Designing a minibinder against the copper chaperone PCu(A)C

The target is the copper chaperone PCu(A)C from Acidimicrobiia bacterium.

Target sequence: MKRYLLLTIAIVAAACSGGDALSLEDPWARPSPTGATTAAFFMTIDNPTDTDETLVSAATDACRVTELHLSAMVDGVMSMQRQENGIPVPASETVTLAPGGLHIMCIDRIADFAEGEELDITLEFVDANGDSHTEELTAVVEDR

Starting binder: GLSRSERRERLLELILETARENGISPFEAFARLAQNGDLDEEDAWYLFAYFYDEDGETEFEFPR

The predicted pose of the binder on its target:
Amino acid sequence: MKRYLLLTIAIVAAACSGGDALSLEDPWARPSPTGATTAAFFMTIDNPTDTDETLVSAATDACRVTELHLSAMVDGVMSMQRQENGIPVPASETVTLAPGGLHIMCIDRIADFAEGEELDITLEFVDANGDSHTEELTAVVEDR
Amino acid sequence: GLSRSERRERLLELILETARENGISPFEAFARLAQNGDLDEEDAWYLFAYFYDEDGETEFEFPR
């Protein structure tokens, strides 16, 4: 009786998640005082690859809704513009999400966003070939 | 003296109180404080995000 089939594993593994991918640096969120229902996430996104990327969405249990926004002032008009087509991160470029500029808006916050709190957020990127991938981060709430 | 965080929290509280007392939206109260010269540009940027909503006002003229 013997059917030992050595199904050898050859599988070497495929585990190349995260090859030469985007580098997501210094993720943080600003504190949200009692009575405020929004918050925001910031970070620096470095694309060292030869392929254009686009940040197309974000998700976190800390927020009921997230949106990608640009704050801009033009000719004395202060505006906040939803980036419905995402935030481009071109090949070999760095894009900074910061107050007064691009950011991830948290609408109807669920977490407190208290200083020192750590909040997990997942970002979805689509590359120029149409392939999507996600990146998971932990942002720290800091008064910067 | 107030730290930057304490100043911004106080401004946010003032905006929300003004909105409630006058029966106006928090965005309108924020815009009135900015137009009265009560906010510098840096504070206006930090506070503006708190009052955004997807069906509401998304821009206003900031006085110089």

All structures and outcomes here come from computer models, so every statement about binding is a prediction rather than a measurement.

What does p.Glu41Lys do? The binder's Glu41, in helix 3, rests against the target's Met73. The replacement comes out ahead in the prediction, and this design becomes the parent, the best so far, on which the next step builds. Lys41 also rests on Met73 and forms no salt bridge, so the contacts leave the gain unexplained.

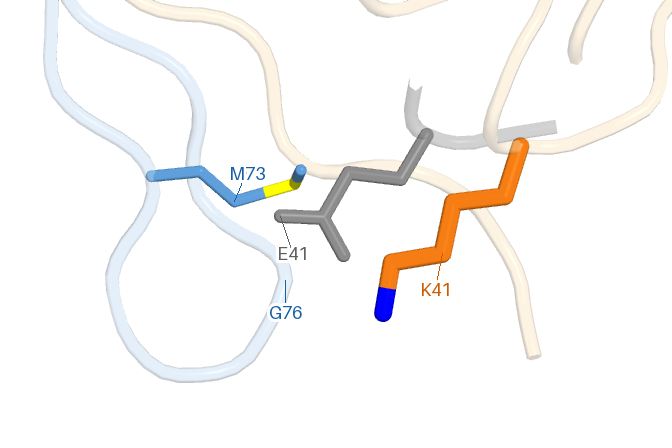
The p.Glu41Lys replacement near target Met73 and Gly76, with the old side chain gray, the new one orange and target residues blue. These views use one predicted model apiece and draw its polar contacts as dashes; the text goes by what most predictions agree on, which may be fewer bonds.

How does p.Trp45Asn fare? The binder's Trp45, also in helix 3, spreads across target Ser71, Ala72, Met73, Met78 and Gly100. The variant underperforms in silico and is dropped. Asn45 reaches only Met73, and a small polar amide probably cannot cover this methionine-rich surface as the broad indole ring does.

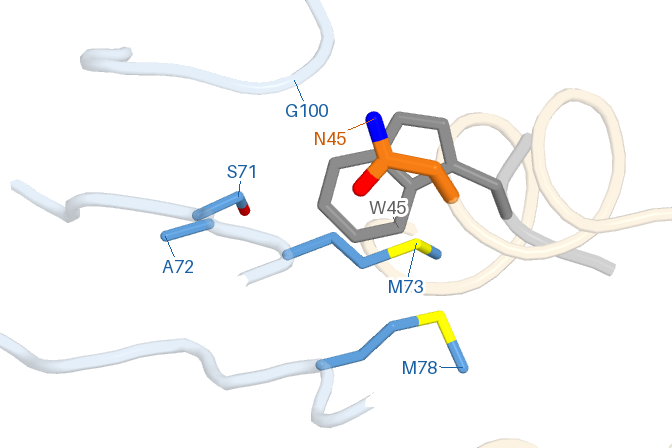
The p.Trp45Asn replacement with target Ser71, Ala72, Met73, Met78 and Gly100.

What follows from p.Ser5Gln + p.Leu12Glu + p.Tyr52Phe + p.Glu57Gln? In helix 1, Ser5 hydrogen-bonds to target Asp143 and Leu12 lies against Pro33. In the binder's tail, Tyr52 hydrogen-bonds to target Glu67 and contacts His69, Met105 and Ile107, while Glu57 grazes Met80. The result is a far poorer predicted binder, and the parent stays. The model cannot place it reliably on the target. Removing the tyrosine hydroxyl or putting a charge beside Pro33 could hurt, but no replacement can be singled out.

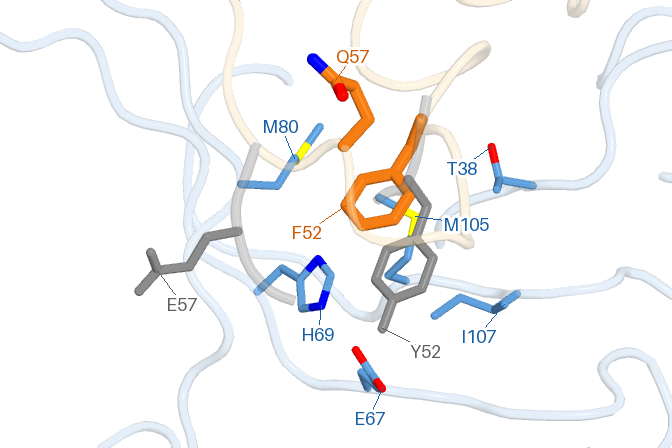
The p.Tyr52Phe and p.Glu57Gln replacements with target Glu67, His69, Met80, Met105 and Ile107.

What about p.Arg4Pro + p.Leu12Tyr + p.Leu16Tyr + p.Glu61Leu? The binder's Arg4 brushes target Arg144, Leu12 touches Pro33, Leu16 touches Gly35, and Glu61 lies on Val77. The predicted effect is roughly neutral, so none is kept. Pro4 meets Asp143, Leu61 meets Gly76, and Tyr12 adds hydrogen bonds to the backbone of Gly35 and Ala36. However, Tyr16 finds no lasting partner and Tyr52 loses its bond to Glu67, so gains and losses may cancel.

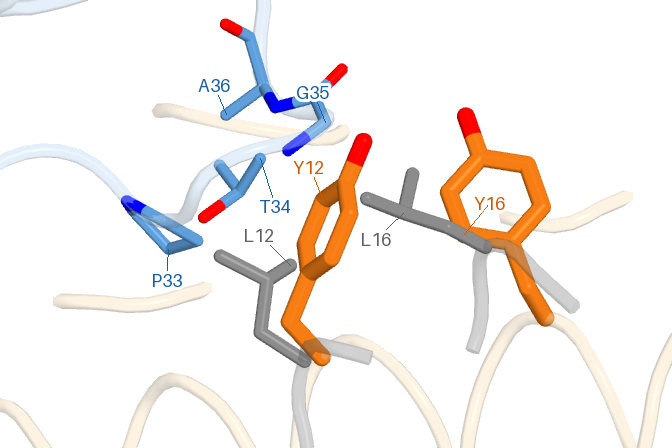
The p.Leu12Tyr and p.Leu16Tyr replacements beside target Pro33, Thr34, Gly35 and Ala36.

Where does p.Tyr50Leu lead? Tyr50, in the binder's helix 3, sits against target Arg30 and Pro33, hydrogen-bonding through its hydroxyl to the Pro31 backbone and through its own backbone to Thr38. The replacement is predicted to destabilize the complex and is set aside. Leu50 touches only Ala36, and the backbone bond from binder Tyr46 to target Arg30 also disappears. Leucine probably lacks the reach and polar tip this target loop favors.

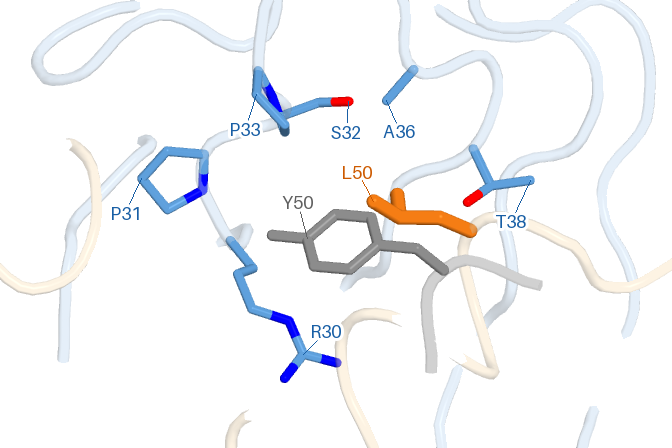
The p.Tyr50Leu replacement with target Arg30, Pro31, Pro33, Ala36 and Thr38.

Does p.Glu9Leu make a difference? The binder's Glu9, in helix 1, leans on target Pro33. The variant finishes about level in the prediction, and the parent is retained. Leu9 only skims Pro31, Pro33 and Asp143, so it probably buries too little surface to matter.

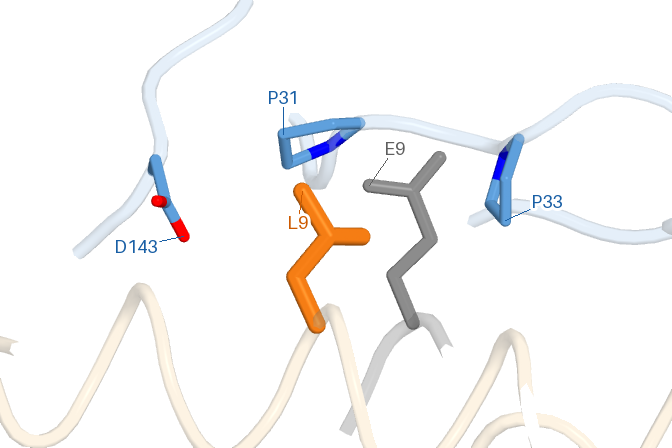
The p.Glu9Leu replacement near target Pro31, Pro33 and Asp143.

How does the complex respond to p.Ala49Ile? Ala49, in the binder's helix 3, makes only glancing contact with target Arg30, Thr38, Met80 and Met105. The predicted effect is positive, and Ile49 enters the parent. It nestles against Ala39, Ala40, Met80 and Met105, and its backbone hydrogen-bonds to Thr38. The larger branched side chain likely fills a hydrophobic hollow that alanine leaves partly empty.

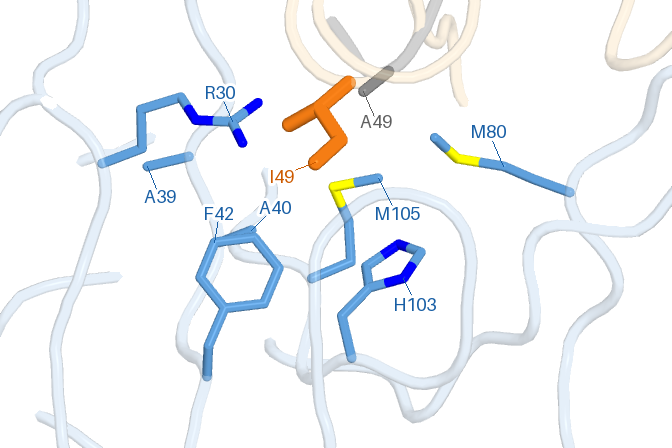
The p.Ala49Ile replacement with target Ala39, Ala40, Phe42, Met80, His103 and Met105.

What comes of p.Glu59Thr? Glu59, in the binder's tail, lies over target Val77 and Ser79. This variant outperforms the parent in silico and takes its place. Thr59 keeps only the Ser79 contact, which does not itself explain the gain. Its neighbors at 58 and 60 pair backbone to backbone with a target strand, and threonine's preference for extended conformations may support that pairing.

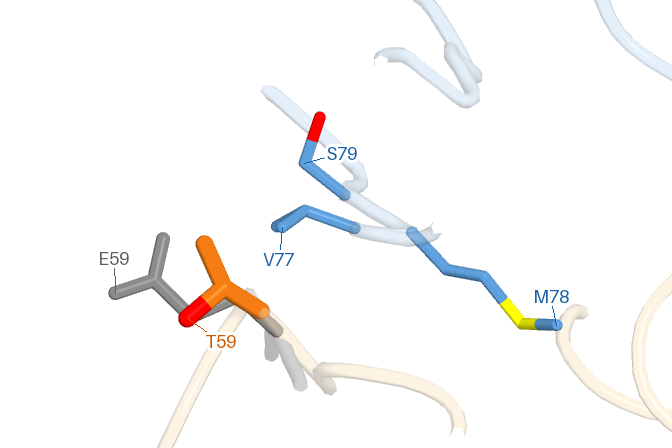
The p.Glu59Thr replacement beside target Val77, Met78 and Ser79.

What happens with p.Phe62Pro? Near the binder's C-terminus, Phe62 touches target Met78 and shares a backbone hydrogen bond with Gly76. The variant comes out far behind in the prediction and is discarded. Pro62 contacts Gly76 and Met78, but the hydrogen bond is gone. Proline has no amide hydrogen and restricts the backbone, which may be costly with the tail as it stands.

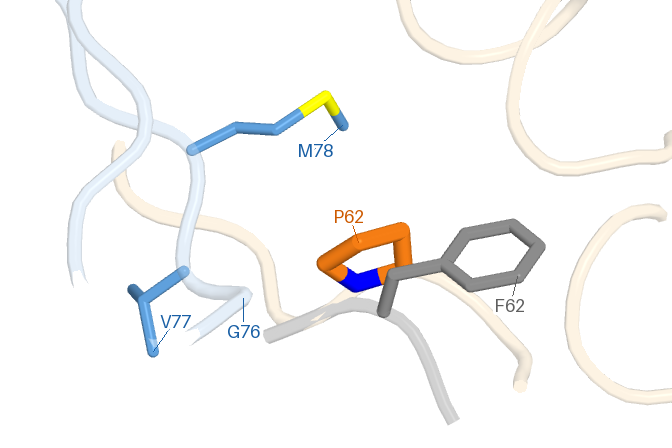
The p.Phe62Pro replacement with target Gly76, Val77 and Met78.

How does p.Trp45Leu compare with the parent? The binder's Trp45 still covers target Ser71, Ala72, Met73, Met78 and Gly100. The variant is a poorer predicted binder, so tryptophan stays. Leu45 contacts Met78 alone. Since both asparagine and leucine fall short, this position seems to need a broad side chain as well as a hydrophobic one.

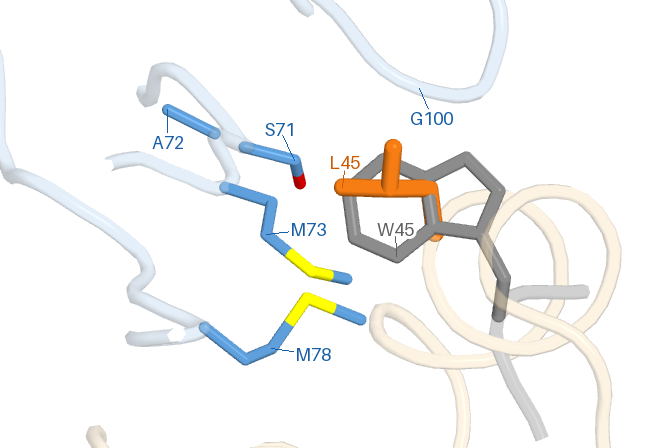
The p.Trp45Leu replacement with target Ser71, Ala72, Met73, Met78 and Gly100.

What is the effect of p.Phe48Met? Phe48, in the binder's helix 3, lies along target Met78, Ser79 and Met80. The predicted effect is negative, and the parent is unchanged. Met48 keeps both methionine contacts but loses Ser79, while binder Ser5 loses its bond to target Asp143. In this parent, a flexible chain may seat the helix less firmly than a flat ring.

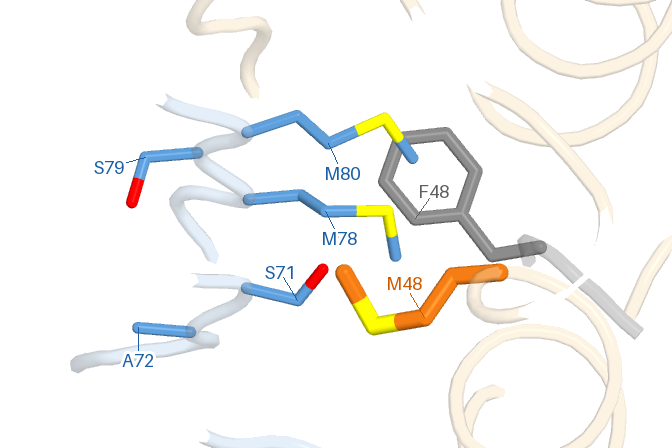
The p.Phe48Met replacement with target Ser71, Met78, Ser79 and Met80.

And p.Tyr50Phe? The binder's Tyr50 now touches target Arg30, Ser32 and Pro33 and hydrogen-bonds to the Pro31 backbone. The variant underperforms in silico and is not kept. Phe50 contacts Ser32, Pro33 and Ala36 but cannot bond to Pro31, and the backbone bond from Tyr46 to Arg30 is lost again. Only the hydroxyl has been removed, which suggests that it helps position this end of the helix.

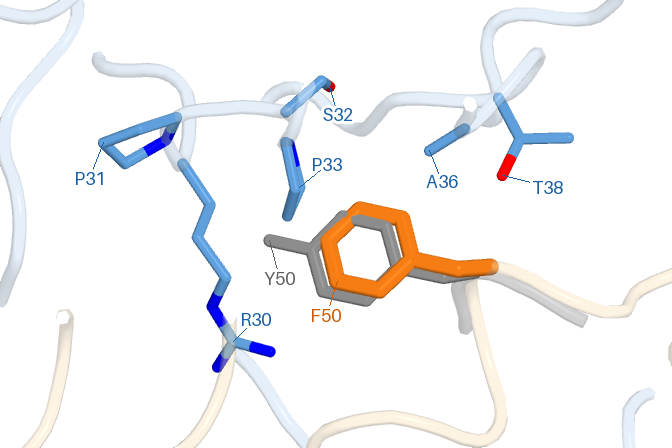
The p.Tyr50Phe replacement with target Arg30, Pro31, Ser32, Pro33 and Ala36.

What does p.Phe48Met + p.Glu57Asp + p.Thr58Asn + p.Phe62Pro produce? The binder's Phe48 lies along target Met78, Ser79 and Met80, and Glu57 has no lasting target contact. Thr58 pairs its backbone with Met80, while Phe62 pairs with Gly76 and touches Met78. The combination is predicted to stabilize the complex, and all four replacements pass into the parent.

Met48 now reaches Ser71 as well as Met78 and Met80. Asp57 grazes Met80, Asn58 adds packing against it while keeping the backbone bond, and Pro62 rests on Met73 and Met78. Binder Phe27 also meets Met80. Met48 and Pro62 each lose ground alone, so their effects appear to depend on their neighbors, and the Gly76 bond seems dispensable here. Helix and tail may settle differently together, but no single replacement can take the credit.

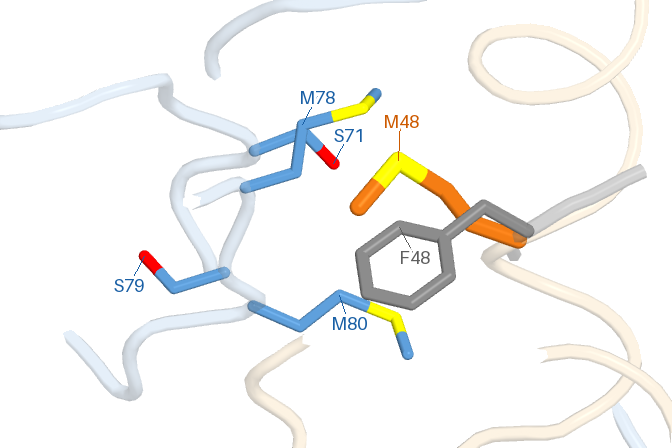
The p.Phe48Met replacement in the combined variant, with target Ser71, Met78, Ser79 and Met80.

How does p.Ile49Phe + p.Tyr50His + p.Asn58Gln + p.Pro62Tyr turn out? The binder's Ile49 contacts target Arg30, Thr38 and Met105, and Tyr50 touches Arg30, Pro33 and Ala36 while bonding to Pro31. Asn58 holds Met80, and Pro62 rests on Met73 and Met78. The predicted effect is strongly negative, so the parent stands.

Phe49 contacts Ala39, Ala40, Met80, His103 and Met105 but loses the backbone bond to Thr38. His50 bonds to Thr38 instead of Pro31, and the bond from Tyr46 to Arg30 disappears. Gln58 keeps only its backbone pairing, and Tyr62 restores the Gly76 bond. Losing Tyr50 fits the earlier steps, and Phe49 may be too bulky, but these effects cannot be separated.

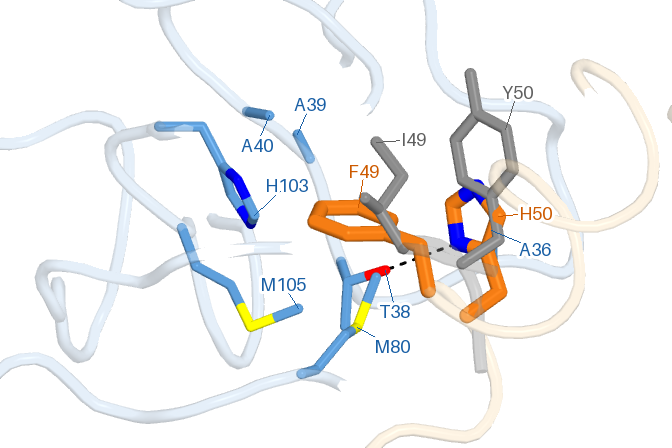
The p.Ile49Phe and p.Tyr50His replacements with target Ala36, Thr38, Ala40, Met80, His103 and Met105.

What does p.Tyr50Phe do in the current parent? Here the binder's Tyr50 lies against target Arg30, Pro33 and Ala36 and bonds to the Pro31 backbone. The variant comes out behind in the prediction, and tyrosine is retained. Phe50 packs widely, from Arg30 through Pro33 and onto Ala36, and gains a backbone bond to Thr38. Yet the Pro31 bond and the bond from Tyr46 to Arg30 are both missing, and extra packing apparently does not make up for them.

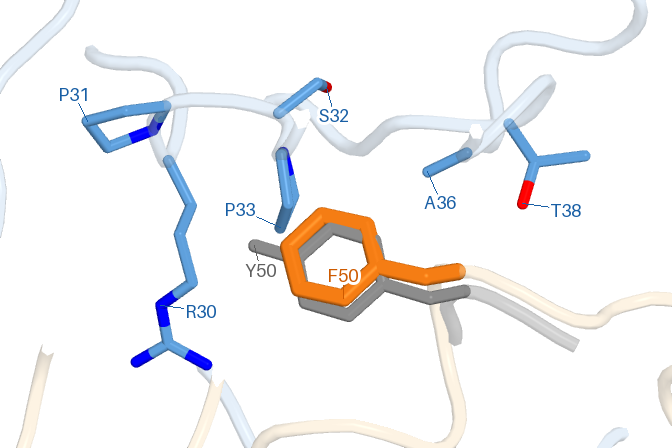
The p.Tyr50Phe replacement with target Arg30, Pro31, Ser32, Pro33, Ala36 and Thr38.

What results from p.Phe30Asn? The binder's Phe30, in helix 2, has no consistent contact with the target. The replacement is predicted to destabilize the complex and is left out. Asn30 just brushes target Met78, while Trp45 loses Ser71 and Met78, and new salt bridges from binder Arg4 and Arg8 to target Asp143 do not compensate. Phe30 may support the binder's fold and so hold Trp45 in place.

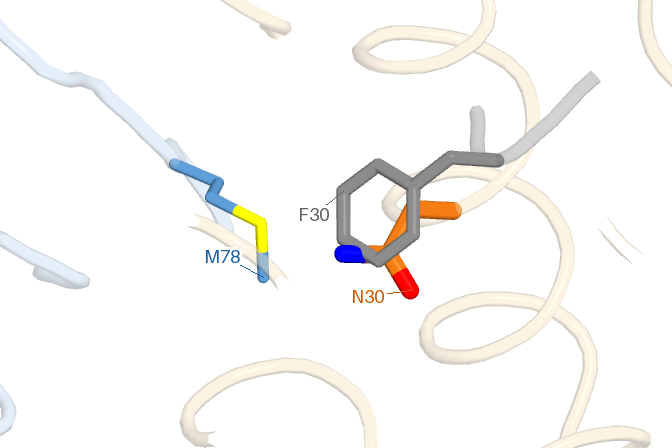
The p.Phe30Asn replacement near target Met78.

The best design overall carries p.Glu41Lys + p.Phe48Met + p.Ala49Ile + p.Glu57Asp + p.Thr58Asn + p.Glu59Thr + p.Phe62Pro. It is a far better predicted binder than the start, with a confidently modeled interface.

Final binder: GLSRSERRERLLELILETARENGISPFEAFARLAQNGDLDKEDAWYLMIYFYDEDGDNTFEPPR

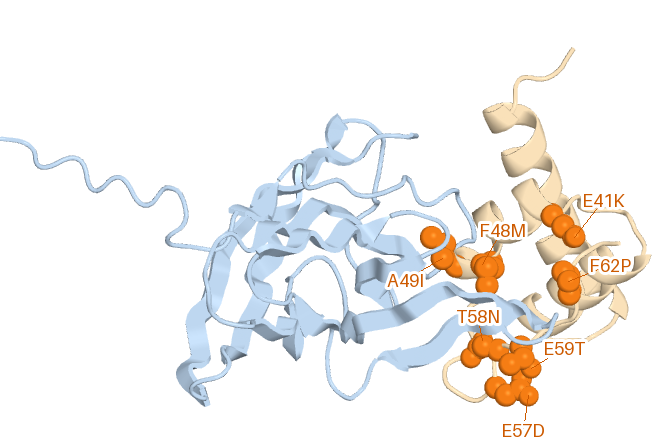
The whole final complex, with the target pale blue, the binder pale orange and side chains that differ from the start as orange spheres.

For this target, the predictions favor a helix that covers the surface formed by Met73, Met78, Met80 and Met105. On the binder, that means a broad tryptophan at 45, a hydrophobic residue at 48, isoleucine rather than alanine at 49, and tyrosine at 50 to hydrogen-bond with the target's Pro31 backbone. Binder Tyr46 against target Arg30 and Tyr52 against Glu67 and His69 extend the modeled interface, though neither is replaced on its own.

The predictions also favor a tail that pairs with target Met80 and Met78 through the backbone at binder positions 58 and 60, with threonine at 59. Lysine is preferred to glutamate at 41 for unclear reasons, while adding hydrophobic contacts on helix 1 brings no clear gain. The predictions argue against shrinking Trp45, removing the Tyr50 hydroxyl or putting polar asparagine in place of Phe30. Met48 and Pro62 are best avoided as lone replacements, since they are favored only in the combination that includes Asp57 and Asn58.